Designing a minibinder against a bacterial pyruvate:ferredoxin oxidoreductase core domain-containing protein

Target sequence: MVEKRFRKLKGMQKEFGKPTYYGDKKAKTLFLAWGSNYGVVREAVDYLKKQKRSVAMLHFNRIYPFPRKEAIAFLKGAKEIITVENNYQGQFGNILKAETGIEVDGKILKYDGRPFTVEYILKRI

Starting binder sequence: GRERLEELRGRLFRMTYSKLRRGEPLDPDALFDTAREYIPKPIAATNFIDRTVQEARAAYAAAQ

Co-folded model of the target and the binder:
Amino acid sequence: MVEKRFRKLKGMQKEFGKPTYYGDKKAKTLFLAWGSNYGVVREAVDYLKKQKRSVAMLHFNRIYPFPRKEAIAFLKGAKEIITVENNYQGQFGNILKAETGIEVDGKILKYDGRPFTVEYILKRI
Amino acid sequence: GRERLEELRGRLFRMTYSKLRRGEPLDPDALFDTAREYIPKPIAATNFIDRTVQEARAAYAAAQ
Repeated sequence: MVEKRFRKLKGMQKEFGKPTYYGDKKAKTLFLAWGSNYGVVREAVDYLKKQKRSVAMLHFNRIYPFPRKEAIAFLKGAKEIITVENNYQGQFGNILKAETGIEVDGKILKYDGRPFTVEYILKRI
Repeated sequence: GRERLEELRGRLFRMTYSKLRRGEPLDPDALFDTAREYIPKPIAATNFIDRTVQEARAAYAAAQ
């Protein structure tokens, strides 16, 4: 019983570094989100899907170590990749490019130090 | 084309640099609305703003 529980916990730890995919399976537009932006970006995806846009979110809960293999696997076939990041320099997009060689098609950045709203994201796409 | 984008770059640069000099927060909606006068596609406008804001911040930091 204890070993079975440890094996389950070990399996869960192996999954923690993997990004979470939400939305259309072969979305034309894939939003990349990290950390606390999960909810606002997911809500934006839900709204855009109601407007018949082919969209999804890939959410990263860890950037160090960067989940290179998983990121490449999800992004290899993506048509348009857009990051949503709380800093004006687009540091997540820079880390992605450094780790994988993939350059995103756009970055939705916040310059005013305030949290994202769904409306902010929707206005910029 | 190219001449209009250089005009836009100048406008966005001055808007950003002015805020930096005054220690005021940037206004992302004002920057976006301005860029959309020149660039119809929203994500392309956003990308243009991002590059220009980074240029203005770098110039401001270098002048300190």

All structures and binding effects described here were predicted by computation, and none were measured.

The first candidate carried P42S in the binder's third helix, where the proline had rested against the target's R124 and I125. It was predicted to bind more weakly than the starting design. Serine reached the same residues, so the contacts alone did not explain the loss, though a small polar group may have fitted there less well than the proline ring.

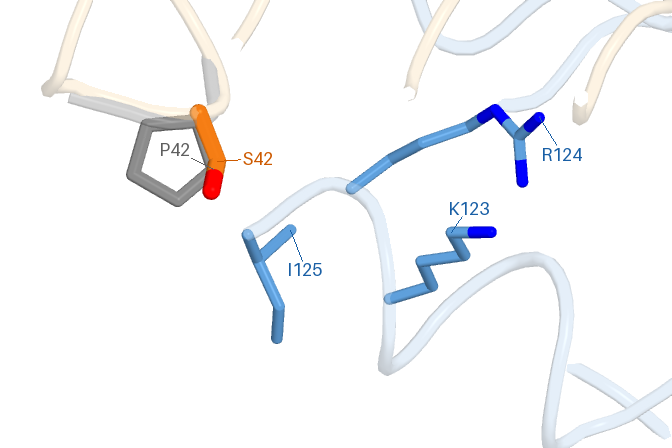
P42S is shown near the target's K123, R124 and I125, with the old side chain in gray, the new one in orange and target residues in blue. Only one of the repeated predictions is pictured each time, with dashes for its possible hydrogen bonds; the description keeps to bonds found in a majority of the models.

Farther along that helix, V53Y replaced a valine that lay against the target's Y111. The prediction was for weaker binding. The tyrosine touched both Y88 and Y111 of the target, but the binder's P28 lost its own contact with Y111, suggesting that the larger ring disturbed the fit nearby.

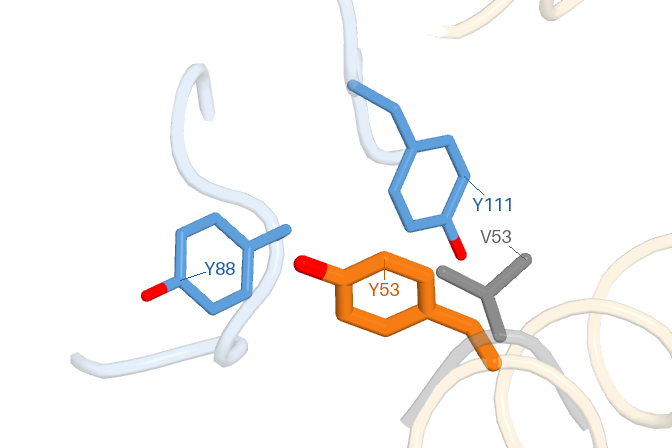
V53Y is shown with the target's Y88 and Y111.

R57I, also in the third helix, changed an arginine that leaned on the target's Y88. This candidate was predicted to bind more weakly, leaving the starting design as the current lead. Isoleucine still met Y88, but a short, branched side chain may have covered the ring less well than arginine's long chain and flat tip.

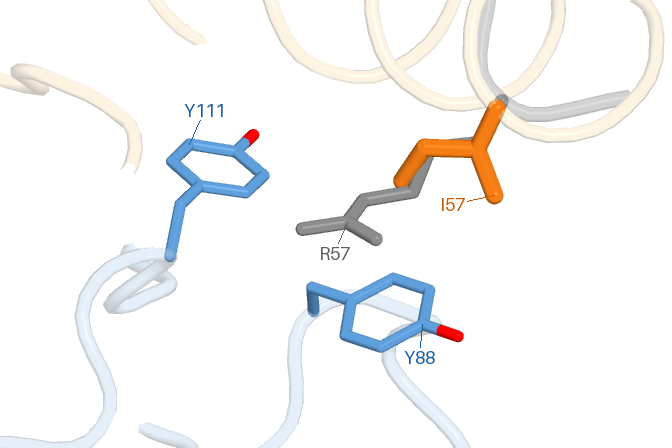
R57I is shown with the target's Y88 and Y111.

Near the middle of the helix, the binder's D50 sat against the target's L109 and hydrogen-bonded to Y111. With D50L, predicted binding was far weaker. The complex could not be modelled reliably, so no new contacts could be assigned. Leucine cannot hydrogen-bond through its side chain, which was one plausible cause.

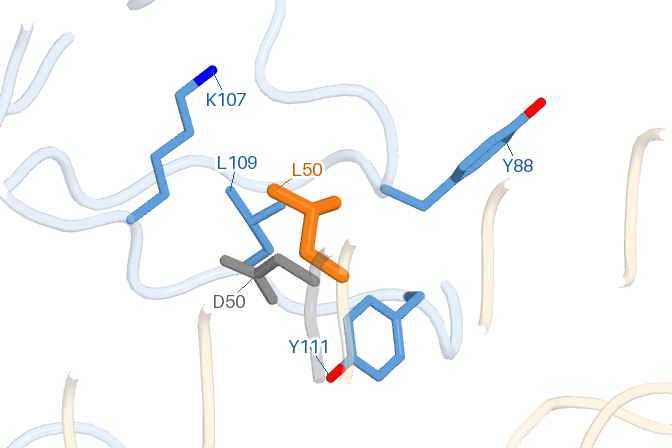
D50L is shown with the target's Y88, K107, L109 and Y111.

One turn earlier, T46Q replaced a threonine that only grazed the target's K107, I108 and R124. The candidate was predicted to bind more tightly and became the current lead. Glutamine lay along R124 and hydrogen-bonded to both it and Y111, while the binder's I43 gained a backbone-to-backbone hydrogen bond with R124. The longer side chain apparently carried a polar group across a gap that threonine could not span.

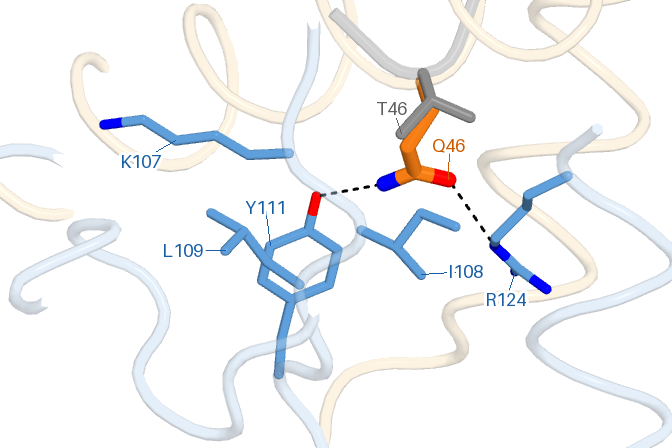
T46Q is shown with the target's K107, I108, L109, Y111 and R124.

Q46A then trimmed that glutamine, the partner of the target's Y111 and R124, to a methyl group. Binding was predicted to be much weaker than for the current lead. Alanine merely brushed the target's K107, and the losses spread along the helix: the binder's N47 lost its hydrogen bond to the D105 backbone, and I49 and D50 lost their contact and hydrogen bond, respectively, with Y111. Q46 therefore seemed to help seat its neighbors.

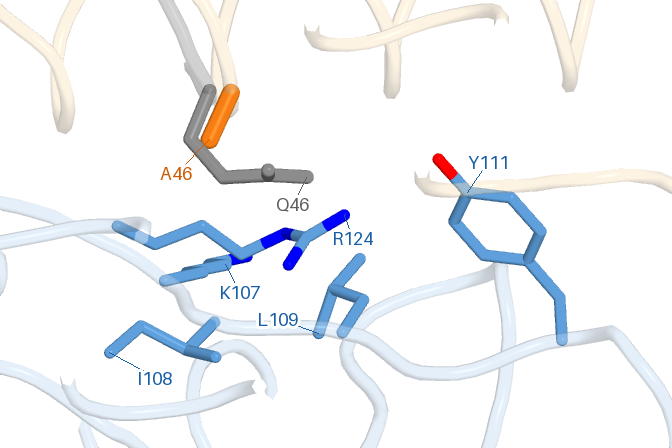
Q46A is shown with the target's K107, I108, L109, Y111 and R124.

The next candidate combined L26Y, P42G and I43E. L26, in a binder loop, had touched the target's Y111, and P42 had met R124 and I125. I43 had nestled against I82 and G106 while bonding to R124 through its backbone. The combination was predicted to bind far more weakly, and no dependable bound arrangement emerged. Glycine may have loosened the helix, or glutamate may have put a charge on a nonpolar patch, but no single mutation could be blamed.

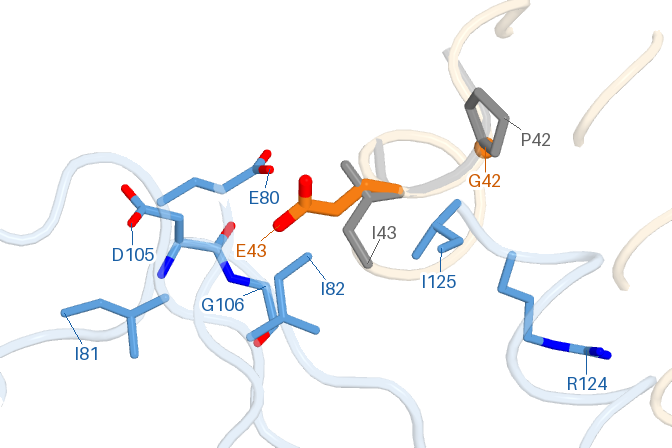
I43E and P42G are shown laid onto the earlier design's pose, near the target's E80, I82, D105, G106, R124 and I125.

P42Y placed an aromatic side chain where the proline met the target's R124 and I125. Much weaker binding was predicted. Tyrosine kept those partners and added K123, but the binder's I43 lost both its contact with G106 and its backbone bond to R124. The bulky ring probably pushed this end of the helix out of place. With serine also unfavorable, the site appeared to suit proline's compact, rigid shape.

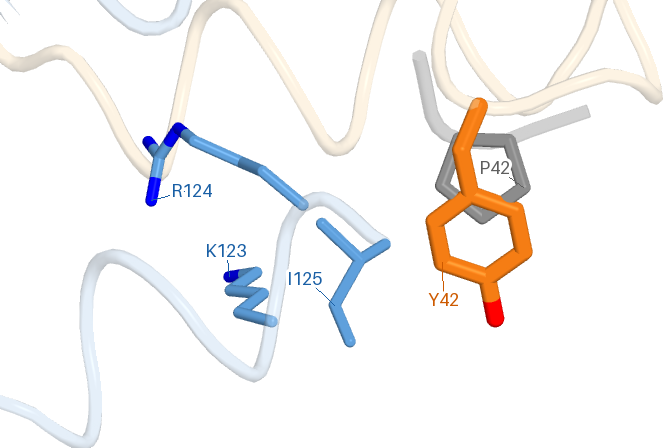
P42Y is shown with the target's K123, R124 and I125.

D50N exchanged the aspartate that contacted the target's L109 and hydrogen-bonded to Y111 for its neutral amide counterpart. Predicted to bind more tightly, this candidate became the current lead, now carrying T46Q and D50N. Asparagine kept both interactions and added a hydrogen bond to the backbone of the target's K107. The likely reason was that an amide can donate a hydrogen to a backbone carbonyl, which a charged carboxylate cannot do.

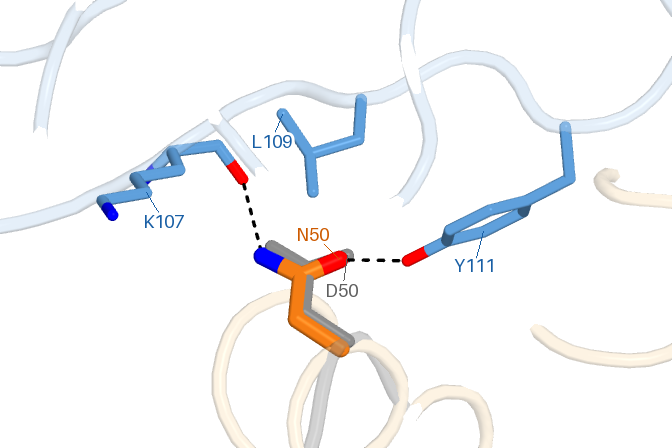
D50N is shown with the target's K107, L109 and Y111.

One turn onward, the binder's Q54 hydrogen-bonded to the backbone of Y88 and Q89 in a target loop. The Q54M candidate was predicted to bind more weakly. Methionine settled against Y88 but made neither bond, and nonpolar contact seemed an inadequate substitute at a site that offered polar backbone groups.

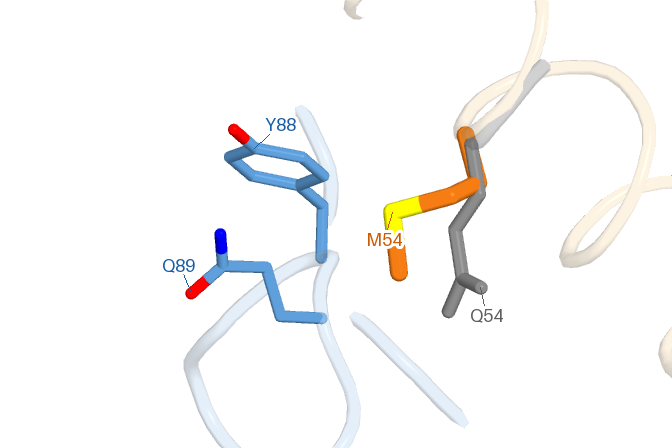
Q54M is shown with the target's Y88 and Q89.

F32N, D33E and Q46M were introduced together. In the binder's second helix, F32 had lain against the target's K123 and R124, and D33 had formed a salt bridge with K123. Q46 had bonded to Y111 and R124. Predicted binding was weaker than for the current lead. N32 touched only R124, E33 had no lasting partner, and M46 lay against I108 and R124 without the hydrogen bonds. The binder's I43 also lost G106 and its backbone bond to R124. Any of these losses could have contributed.

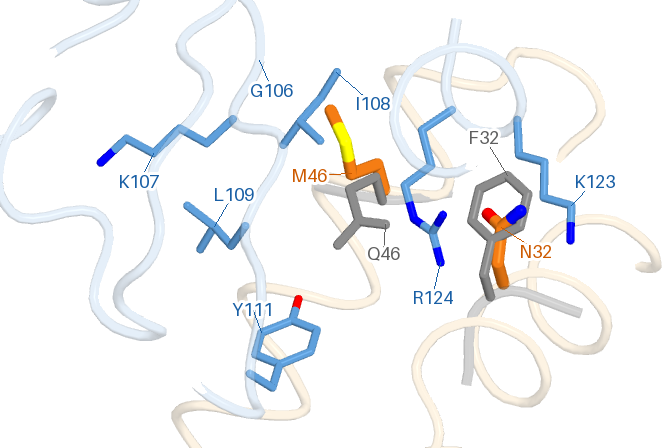
Q46M and F32N are shown with the target's K107, I108, Y111, K123, R124 and nearby residues.

L26P changed the loop leucine that touched the target's Y111. The candidate was predicted to bind about as tightly as the current lead and was not carried forward. Proline kept the Y111 contact, and the binder's neighboring P25 came to rest against the target's D112, with no evident net benefit. Either nonpolar side chain seemed adequate here.

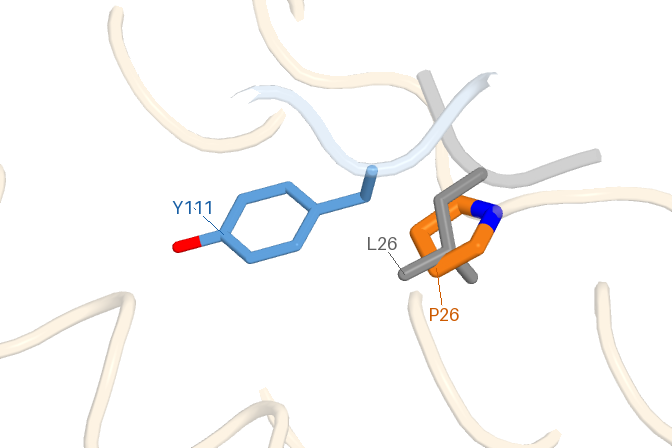
L26P is shown with the target's Y111.

N50W put tryptophan in place of the asparagine that contacted the target's L109 and hydrogen-bonded to Y111 and the K107 backbone. It was predicted to bind far more weakly. Tryptophan pressed against K107 and L109 but made neither bond. Although the binder's P25 gained contact with D112, Q46 lost its bond to Y111, and I43 lost G106 and its backbone bond to R124. The large ring probably both removed the polar pairing and displaced the helix.

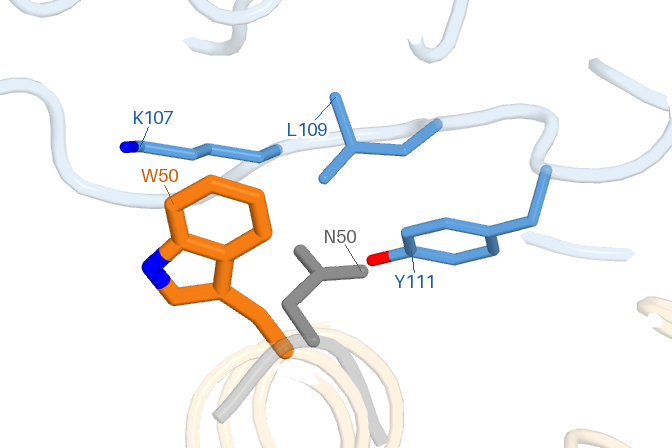
N50W is shown with the target's K107, L109 and Y111.

Another candidate brought together L26P, I49V and R57F. The binder's L26 and I49 had both touched the target's Y111, and R57 had leaned on Y88. Tighter binding was predicted, and all three mutations passed into the current lead. P26 stayed against Y111, V49 only skimmed it, and F57 lay against Y88. New contacts joined the binder's P25, D29 and Q54 to the target's D112, Y120 and Y88, respectively, while Q46 and N50 lost their hydrogen bonds to Y111.

A flat phenylalanine ring might have suited Y88, consistent with arginine having fared better there than isoleucine. However, neither R57F nor I49V had been tried alone, and L26P alone had made little difference, so the gain could be credited only to the set.

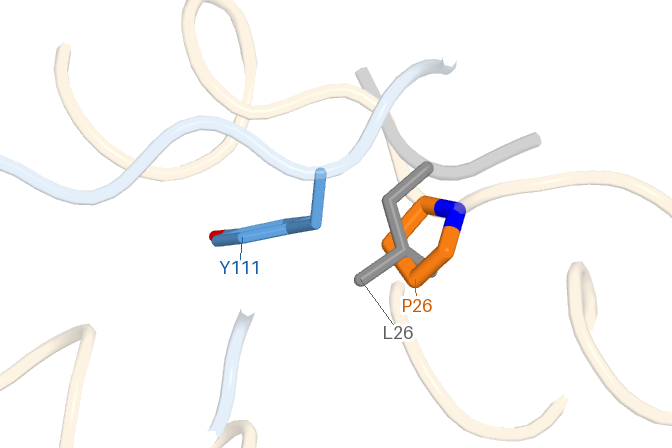
L26P is shown with the target's Y111.

N50D restored the original aspartate at a position where asparagine now touched the target's L109 and bonded to the K107 backbone. This candidate was predicted to bind much more weakly than the current lead. Aspartate kept the L109 contact but lost the hydrogen bond. Since the two side chains are nearly the same size, the result pointed to a need for a hydrogen-bond donor, and perhaps to a cost of burying charge.

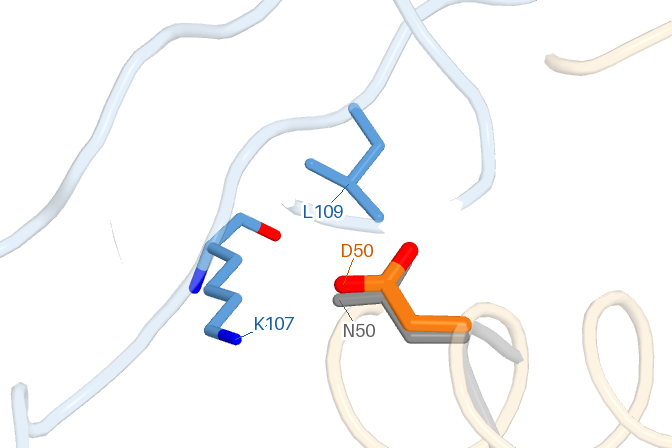
N50D is shown with the target's K107 and L109.

N50L replaced the same asparagine, with its L109 contact and K107 backbone bond, by a nonpolar side chain of similar size. Predicted binding was far weaker. Leucine touched the target's K107 and L109 without a hydrogen bond, and the binder's I43 again lost G106 and its backbone bond to R124. Aspartate, leucine and tryptophan had all fallen short of asparagine, suggesting that the site needed a small, neutral donor.

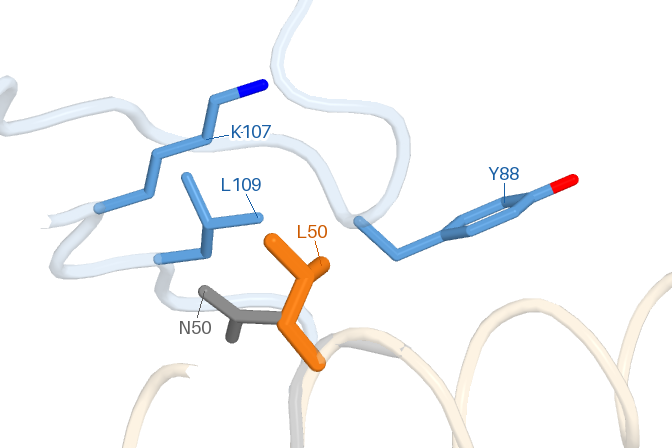
N50L is shown with the target's Y88, K107 and L109.

In the binder's second helix, D29L replaced an aspartate that touched the target's Y120 and formed salt bridges with K123 and R124. The candidate was predicted to bind much more weakly. Leucine retained only the Y120 contact, so the loss of charge pairing with the target's basic helix was the likely cause.

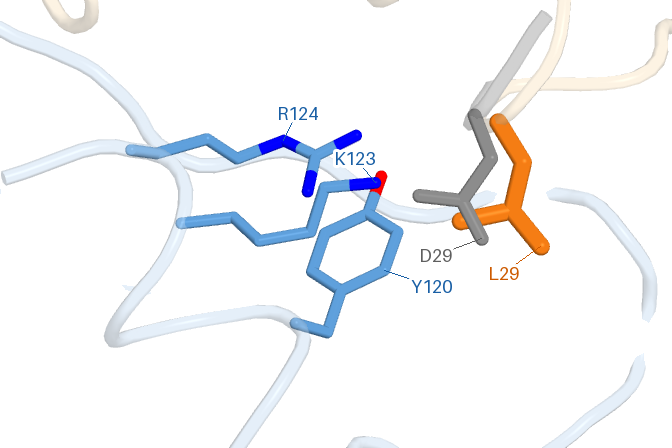
D29L is shown with the target's Y120, K123 and R124.

The best design overall carried L26P, T46Q, I49V, D50N and R57F. It was predicted to bind far more tightly than the starting design, and its interface was modelled with confidence.

Final binder sequence: GRERLEELRGRLFRMTYSKLRRGEPPDPDALFDTAREYIPKPIAAQNFVNRTVQEAFAAYAAAQ

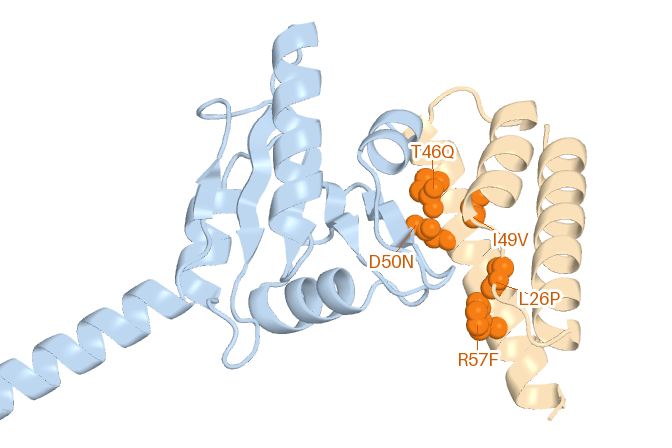
The whole final complex is shown with the target in pale blue, the binder in pale orange and the side chains that differ from the start as orange spheres.

Taken together, the predictions favored a binder whose third helix presented neutral amides to the target. The clearest preferences were for asparagine at position 50, bonding to the K107 backbone beside L109, and for glutamine at position 46, long enough to reach R124. Glutamine was also favored at position 54, facing the backbone of Y88 and Q89. The binder's N47 bonded to the backbone of D105 and K107, though it was never varied.

Against the target's K123 and R124, the predictions favored an acidic side chain at binder position 29. D33 and F32 added a salt bridge and aromatic contact there, but were changed only in combination. Compact nonpolar residues suited the remaining sites: proline at 42 beside R124 and I125, valine at 53 and leucine or proline at 26 against Y111. I43 against I82 and G106, and F57 against Y88, belonged to the best design without being tested individually.

The predictions argued against bulky aromatics at positions 42, 50 and 53, short side chains at 46, serine at 42, isoleucine at 57 and a negative charge at 50. Most consistently, they disfavored giving up a hydrogen bond or salt bridge at 29, 46, 50 or 54 for nonpolar contact alone.